Interviewer: The target is a response regulator from the Patescibacteria group: MDKNVFLIEDDRFLREMLSQKLSEQKIKVDVAMDGKTALEMVKTIKPDLVLSDLLLPDVDGFDILAEIQKNPNFANVPVLVLSNLDRMEDIKRAKDLGAKDFMVKSNFTSNEIVAKVKEFLKI

The starting nanobody, numbered sequentially along its chain, is: QVQLQESGGGLVQAGGSLRLSCVASGRSISELVSVWFRQAPGKERKFVAAIFDDFPLYAESVKGRFTISRDNAKNTVHLQMNSLKPEDTAVYYCHSRLLFSKDGYWGKGTQVTVSS

Computed backbone of the complex, before any changes:
């Protein structure tokens, strides 16, 4: 039952806290702290779920969604967006690029985010 | 509107201890990430420690020497600084933000001076 989450998040505190909370649920976490690292990792990583911010310091986060969508290794991997973007156009665009859910950060606690991840991991 | 007021700075000899406090008003600190930054003269402001939901995070340079904690009843965040070094000399700033917010609130800072 070792599930693996690919976390794409540039905020150090959030990245470290979510990684710890997921690890407490026996979920292994691979992290990318910027978009260039994430795009490189997509080439070889095989996670059970992607949890991704779209507001990254170096790369348009929608480009990361697009790269994941066309990668056959991710065909059955749910992608959840966790972002401060809240416009209906951005939410729709993320879903058109394959996101299974879009969580506006301000609407969720860290425990609710972990619960959502567990829901999509079916654990 | 959150307002933050730091206290507890001062002059201390190397090896000594200080306890900084940051009192928040306008919102419960239980809802906030509370962060300490420091800025040495002529240097950029640097992360020291943060806490949210009793999960602490420390800069490597202070790990094992500093302890961040919070007292929700007094709406106060503390930074216990032990084994102080001259390199710890800086203005220490309290910063608070919602967990997912890019924006936050800053205090005006408190001076810590560690003499050899």

Designer: All structures and mutation effects here come from computational predictions, not from measurements.

Interviewer: What does V33L do in the binder's CDR1?

Designer: The design ranks about the same, so the starting nanobody remains the current lead. Val33 rests against the target's Phe13, and the longer leucine simply keeps that hydrophobic contact.

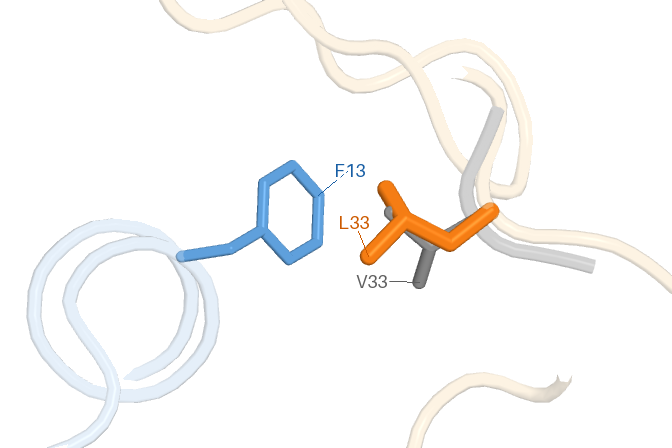
V33L is shown with the old side chain in gray, the new one in orange and the target's Phe13 in blue. Only one of the repeated predictions is pictured each time, with dashes for its possible hydrogen bonds; the discussion ignores those that don't recur across predictions.

Interviewer: And S28P, in the same loop?

Designer: The ranking is essentially unchanged, and the mutation is not kept. Neither serine nor proline makes a consistent contact with the target here, which may be why the swap matters so little.

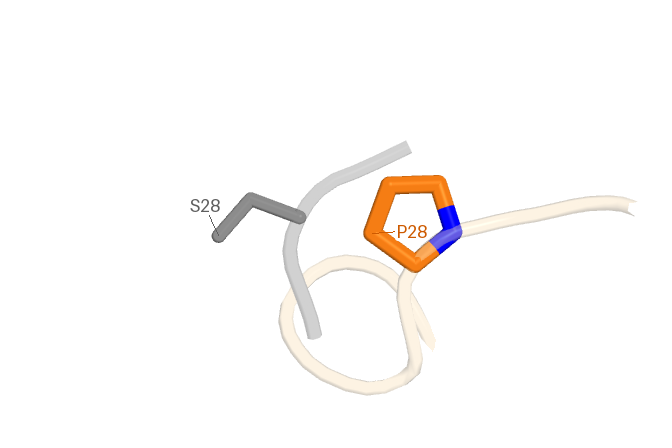
S28P is shown with no target residue close enough to draw.

Interviewer: What about K102F in CDR3?

Designer: It ranks lower than the current lead. Lys102 only grazes the target's Leu55, and with phenylalanine the binder has no reliable predicted placement. A flexible, positive side chain may suit the target's nearby Asp10 and Asp11 better than an aromatic ring does.

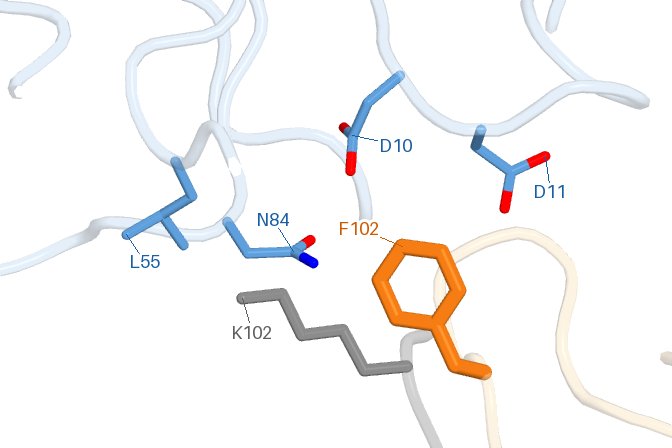
K102F appears with the target's Asp10, Asp11, Leu55 and Asn84.

Interviewer: How does D53F fare in CDR2?

Designer: It gives a poorer predicted binder, so Asp53 stays. The aspartate lightly touches the target's Lys21, while the mutant cannot be placed with confidence. Losing a negative charge near that lysine could matter, as could the added bulk.

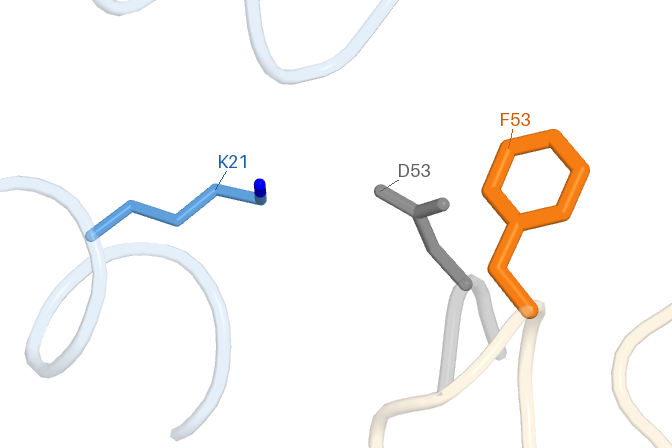
D53F is shown beside the target's Lys21.

Interviewer: What happens with L99I in CDR3?

Designer: That design ranks lower and is set aside. Leu99 lies against a hydrophobic patch formed by the target's Phe13, Leu14 and Met17, and with isoleucine no dependable pose emerges. Isoleucine is similarly nonpolar but branches closer to the backbone, so shape may be the difficulty.

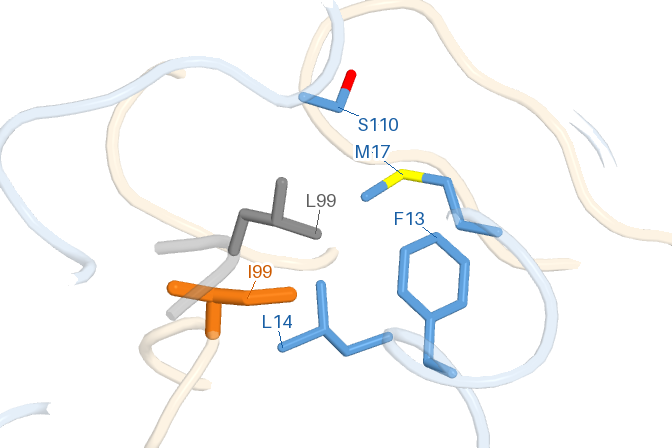
L99I appears with the target's Phe13, Leu14, Met17 and Ser110.

Interviewer: And L99R at the same position?

Designer: It ranks higher and becomes the current lead. Arg99 trades leucine's hydrophobic contacts for a hydrogen bond to the backbone of the target's Phe108, which its long reach and polar tip plausibly allow. The binder's Val35 and Phe47 also gain contact with target Phe13, and its Phe52 with target Leu14, while Val33 leaves Phe13. The benefit could come from the bond, the repacking or both.

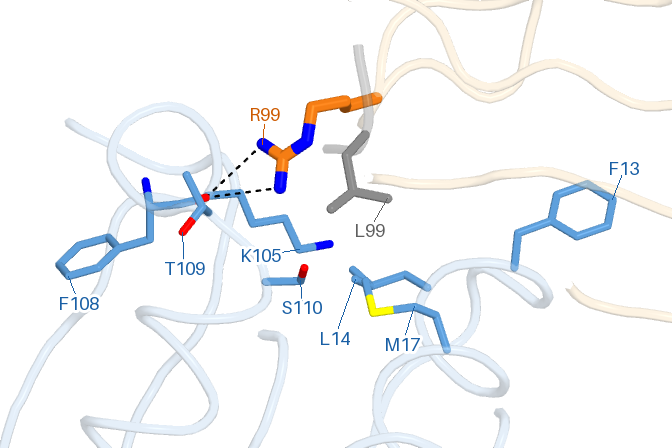
L99R is shown with target residues including Phe13, Leu14, Met17 and Phe108.

Interviewer: What does V33L do with Arg99 in place?

Designer: Here it makes a poorer predicted binder and is dropped. Val33 has no stable target contact in the current lead, and Leu33 reaches the target's Phe13. However, the binder's Phe52, Asp53 and Phe100 lose their packing against target Phe13, Ser110 and Ser106, respectively. The new contact seems to cost more than it brings.

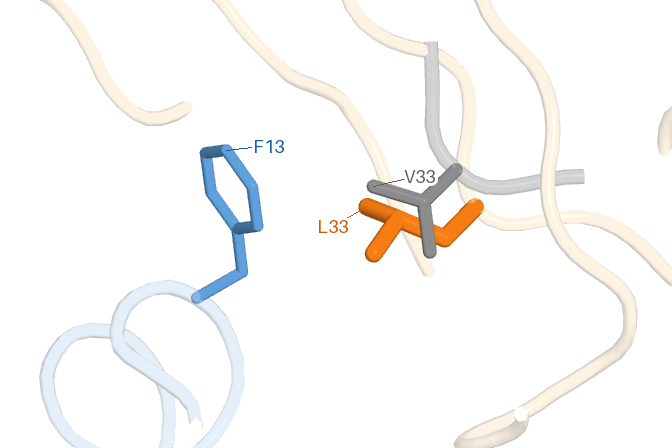
V33L is shown next to the target's Phe13.

Interviewer: How about S28T, R99L and K102P together?

Designer: The design ranks far lower. Position 28 stays off the target. Leu99 exchanges the bond to target Phe108 for packing against Phe13 and Met17. In the current lead, Lys102 forms a salt bridge with target Asp10 and leans on Asp11, whereas proline merely brushes Asp11. The binder's Asp53 also loses its hydrogen bonding to target Ser110. These polar losses are a plausible cause, but no single mutation can be blamed.

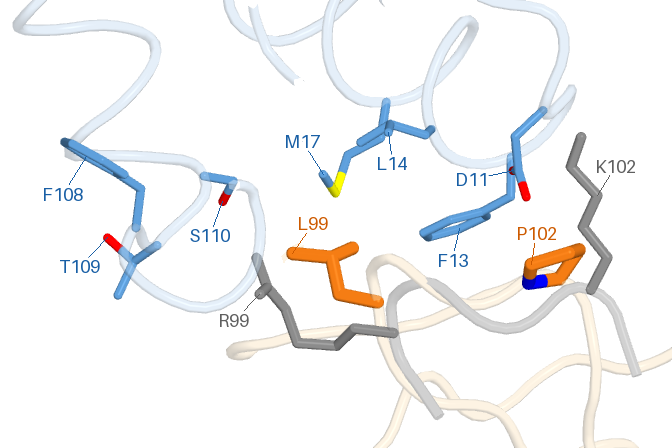
R99L and K102P appear with target residues including Asp11, Phe13, Met17 and Phe108.

Interviewer: What comes of F52V, R97V and R99Y?

Designer: A much poorer predicted binder, with no trustworthy pose. In the current lead, Phe52 covers the target's Phe13, Leu14 and Met17, Arg97 forms a salt bridge with its Asp11, and Arg99 bonds to its backbone. Shrinking the ring to valine and removing both charges probably takes away too much at once.

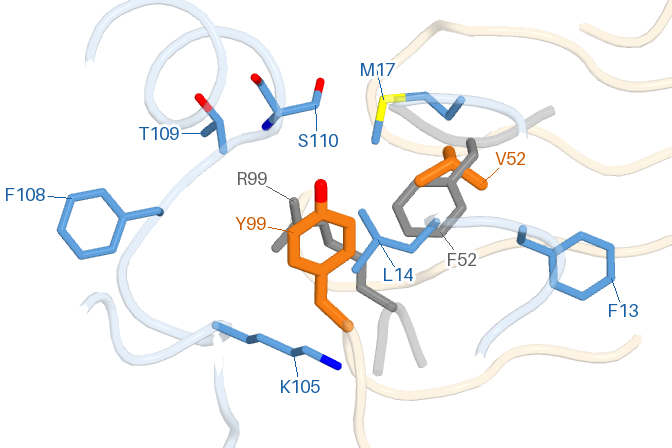
R99Y and F52V are shown with target residues including Phe13, Leu14, Met17 and Phe108.

Interviewer: And P56T on its own, in CDR2?

Designer: It ranks far lower, so the L99R design remains the current lead. Either residue only skims the target's Gln20. The binder's Asp54 gains a salt bridge with target Lys21, but its Phe52 leaves target Leu14, and its Asp53 loses packing and a backbone hydrogen bond at target Ser110. Proline restricts the backbone, so replacing it may let the loop settle differently.

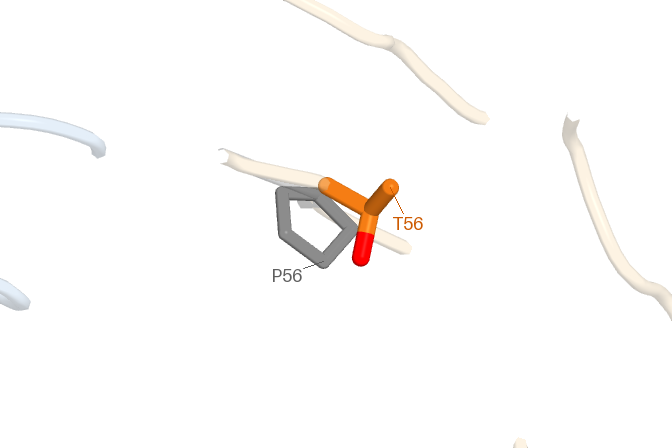
P56T is shown without target residues, as none is near enough to draw.

Interviewer: What about combining V33L, P56T and R99L?

Designer: This is a better predicted binder, and it becomes the current lead. Leu33 gains contact with the target's Phe13, Thr56 still skims Gln20, and Leu99 gives up the Phe108 bond to rest on Met17. The binder's Phe55 picks up target Glu16, and its Phe100 picks up target Ile113. Meanwhile, its Phe52 leaves Phe13 and Leu14, and its Asp53 loses the bond to the Ser110 backbone.

V33L and P56T each rank lower alongside Arg99, so their effects appear to depend on the surrounding sequence.

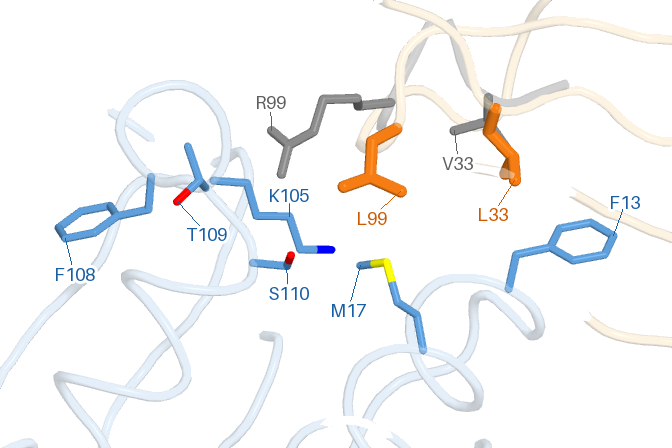
R99L and V33L appear with target residues including Phe13, Met17 and Phe108.

Interviewer: How does F100L fare in CDR3?

Designer: It ranks far lower and is not kept. Phe100 sits against the target's Leu14, Lys105 and Ile113, with a backbone hydrogen bond to Asn84. Leucine preserves all of this except the Ile113 contact, suggesting that the larger ring is needed to fill the site.

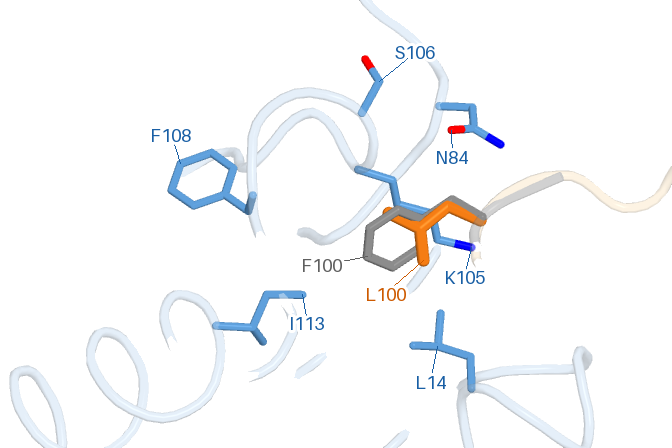
F100L is shown with target residues including Leu14, Asn84, Lys105 and Ile113.

Interviewer: And L57I in CDR2?

Designer: The result is a much poorer predicted binder. Both side chains touch the target's Phe13 and Glu16, so the direct contacts do not explain it. Nearby, the binder's Val35 and Phe47 lose Phe13, its Leu99 gains it, and its Phe52 moves there from target Met17. The altered branching may disturb how the binder encloses that ring.

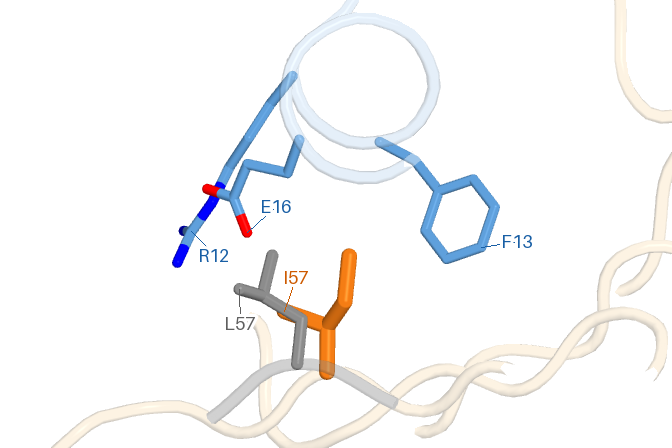
L57I appears with the target's Arg12, Phe13 and Glu16.

Interviewer: What happens when E31N joins L57I and F100L?

Designer: That design ranks far below the current lead. Position 31 has no lasting target contact either way, and Ile57 keeps target Phe13 and Glu16. The pose shifts, with Leu100 retaining target Leu14 and Lys105 and reaching Leu82, but losing Ile113 and the bond to Asn84. Since L57I and F100L each rank far lower alone, they probably account for the drop.

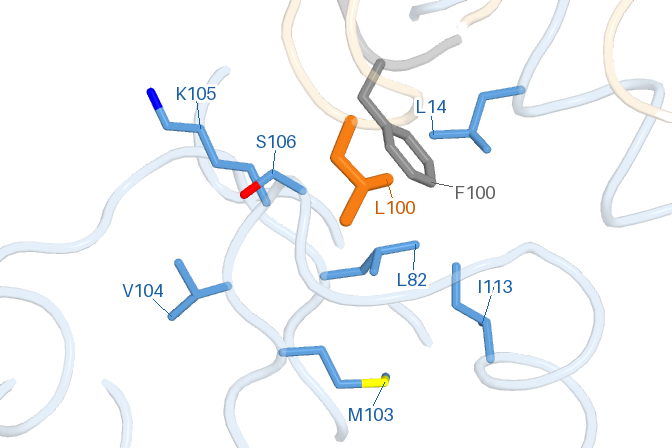
F100L is shown with target residues including Leu14, Leu82, Lys105 and Ile113.

Interviewer: What do L57F, R97G and L99E do?

Designer: Together they rank far lower and leave the binder's placement uncertain. They enlarge the side chain against target Phe13 and Glu16, remove the salt bridge to Asp11, and put a negative charge where leucine meets the nonpolar Met17. Any of these could contribute.

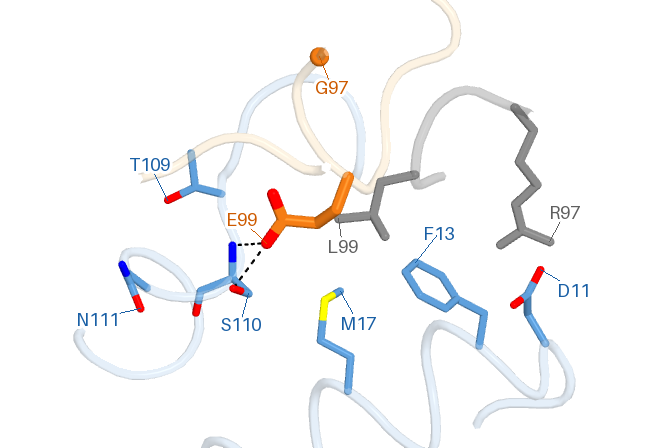
L99E and R97G appear with target residues including Asp11, Phe13 and Met17.

Interviewer: How about F55Y, R97K and L99G?

Designer: They make a far poorer predicted binder, with no convincing pose. Tyrosine adds a hydroxyl to a ring lying along the target's Glu16, Met17 and Gln20. Lysine keeps the charge that pairs with target Asp11 but has less reach than arginine, and glycine removes the side chain resting on Met17. Their separate effects cannot be told apart.

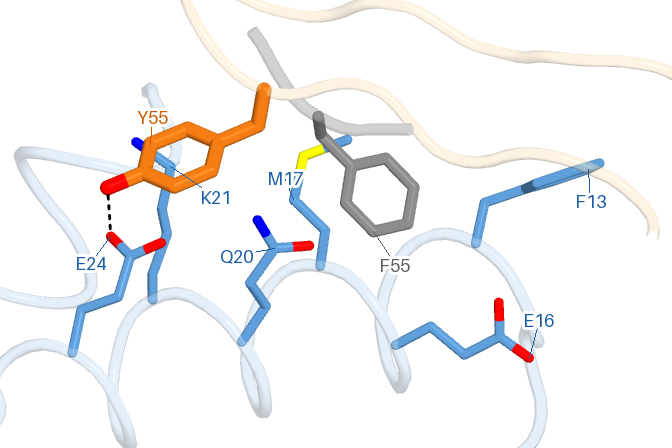
F55Y is shown with target residues including Glu16, Met17 and Gln20.

Interviewer: And D54Y, F55E and R97I?

Designer: The design ranks much lower, so the current lead stands. No reliable complex is predicted. The mutations remove the charges that pair with the target's Lys21 and Asp11, and replace a ring beside its Glu16 with an acid. Lost attraction and new repulsion are both plausible causes.

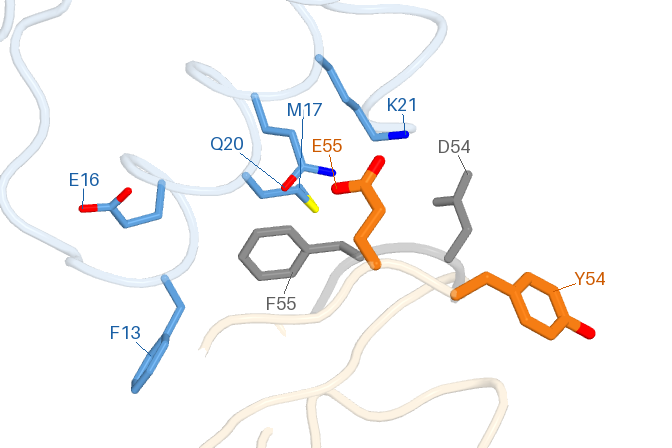
F55E and D54Y are laid onto the earlier design's pose, with the target's Phe13, Glu16, Met17, Gln20 and Lys21.

Interviewer: Which design ranks highest overall?

Designer: The one made by combining V33L, P56T and R99L: QVQLQESGGGLVQAGGSLRLSCVASGRSISELLSVWFRQAPGKERKFVAAIFDDFTLYAESVKGRFTISRDNAKNTVHLQMNSLKPEDTAVYYCHSRLLFSKDGYWGKGTQVTVSS

It ranks far higher than the starting nanobody, and its interface is predicted with moderate confidence. Because position 99 returns to leucine, only V33L and P56T differ from the start. V33L alone leaves the starting rank about the same, so Thr56 makes the difference when Leu33 and Leu99 are present. Whether it needs Leu33 is untested.

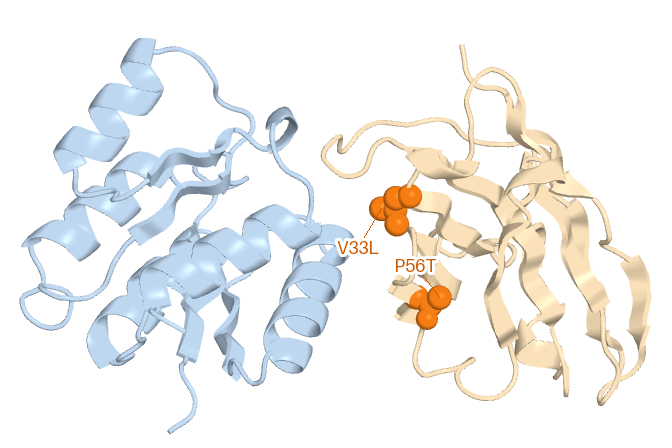
The whole final complex is shown with the target in pale blue, the binder in pale orange and the V33L and P56T side chains as orange spheres.

Interviewer: What does this target want from a binder?

Designer: The predictions favor a hydrophobic cradle around the target's Phe13, built from the binder's Leu33, Val35, Phe37, Phe47, Ala50 and Leu57. The binder's Phe52, Phe55 and Leu99 cover target Met17, and an aromatic ring at 100 spans target Leu14, Lys105 and Ile113. Complementary charges surround this core, with binder Asp54, Arg97 and Lys102 pairing with target Lys21, Asp11 and Asp10, respectively. Asp54 and Arg97 are never changed alone, so their individual worth is uncertain.

The predictions disfavor isoleucine at binder positions 57 and 99, leucine at 100, phenylalanine at 53 or 102, and removing salt bridges and hydrophobic packing together. They also favor choosing positions 33, 56 and 99 as a set: Arg99 does best with Val33 and Pro56, while Leu33, Thr56 and Leu99 together rank higher still.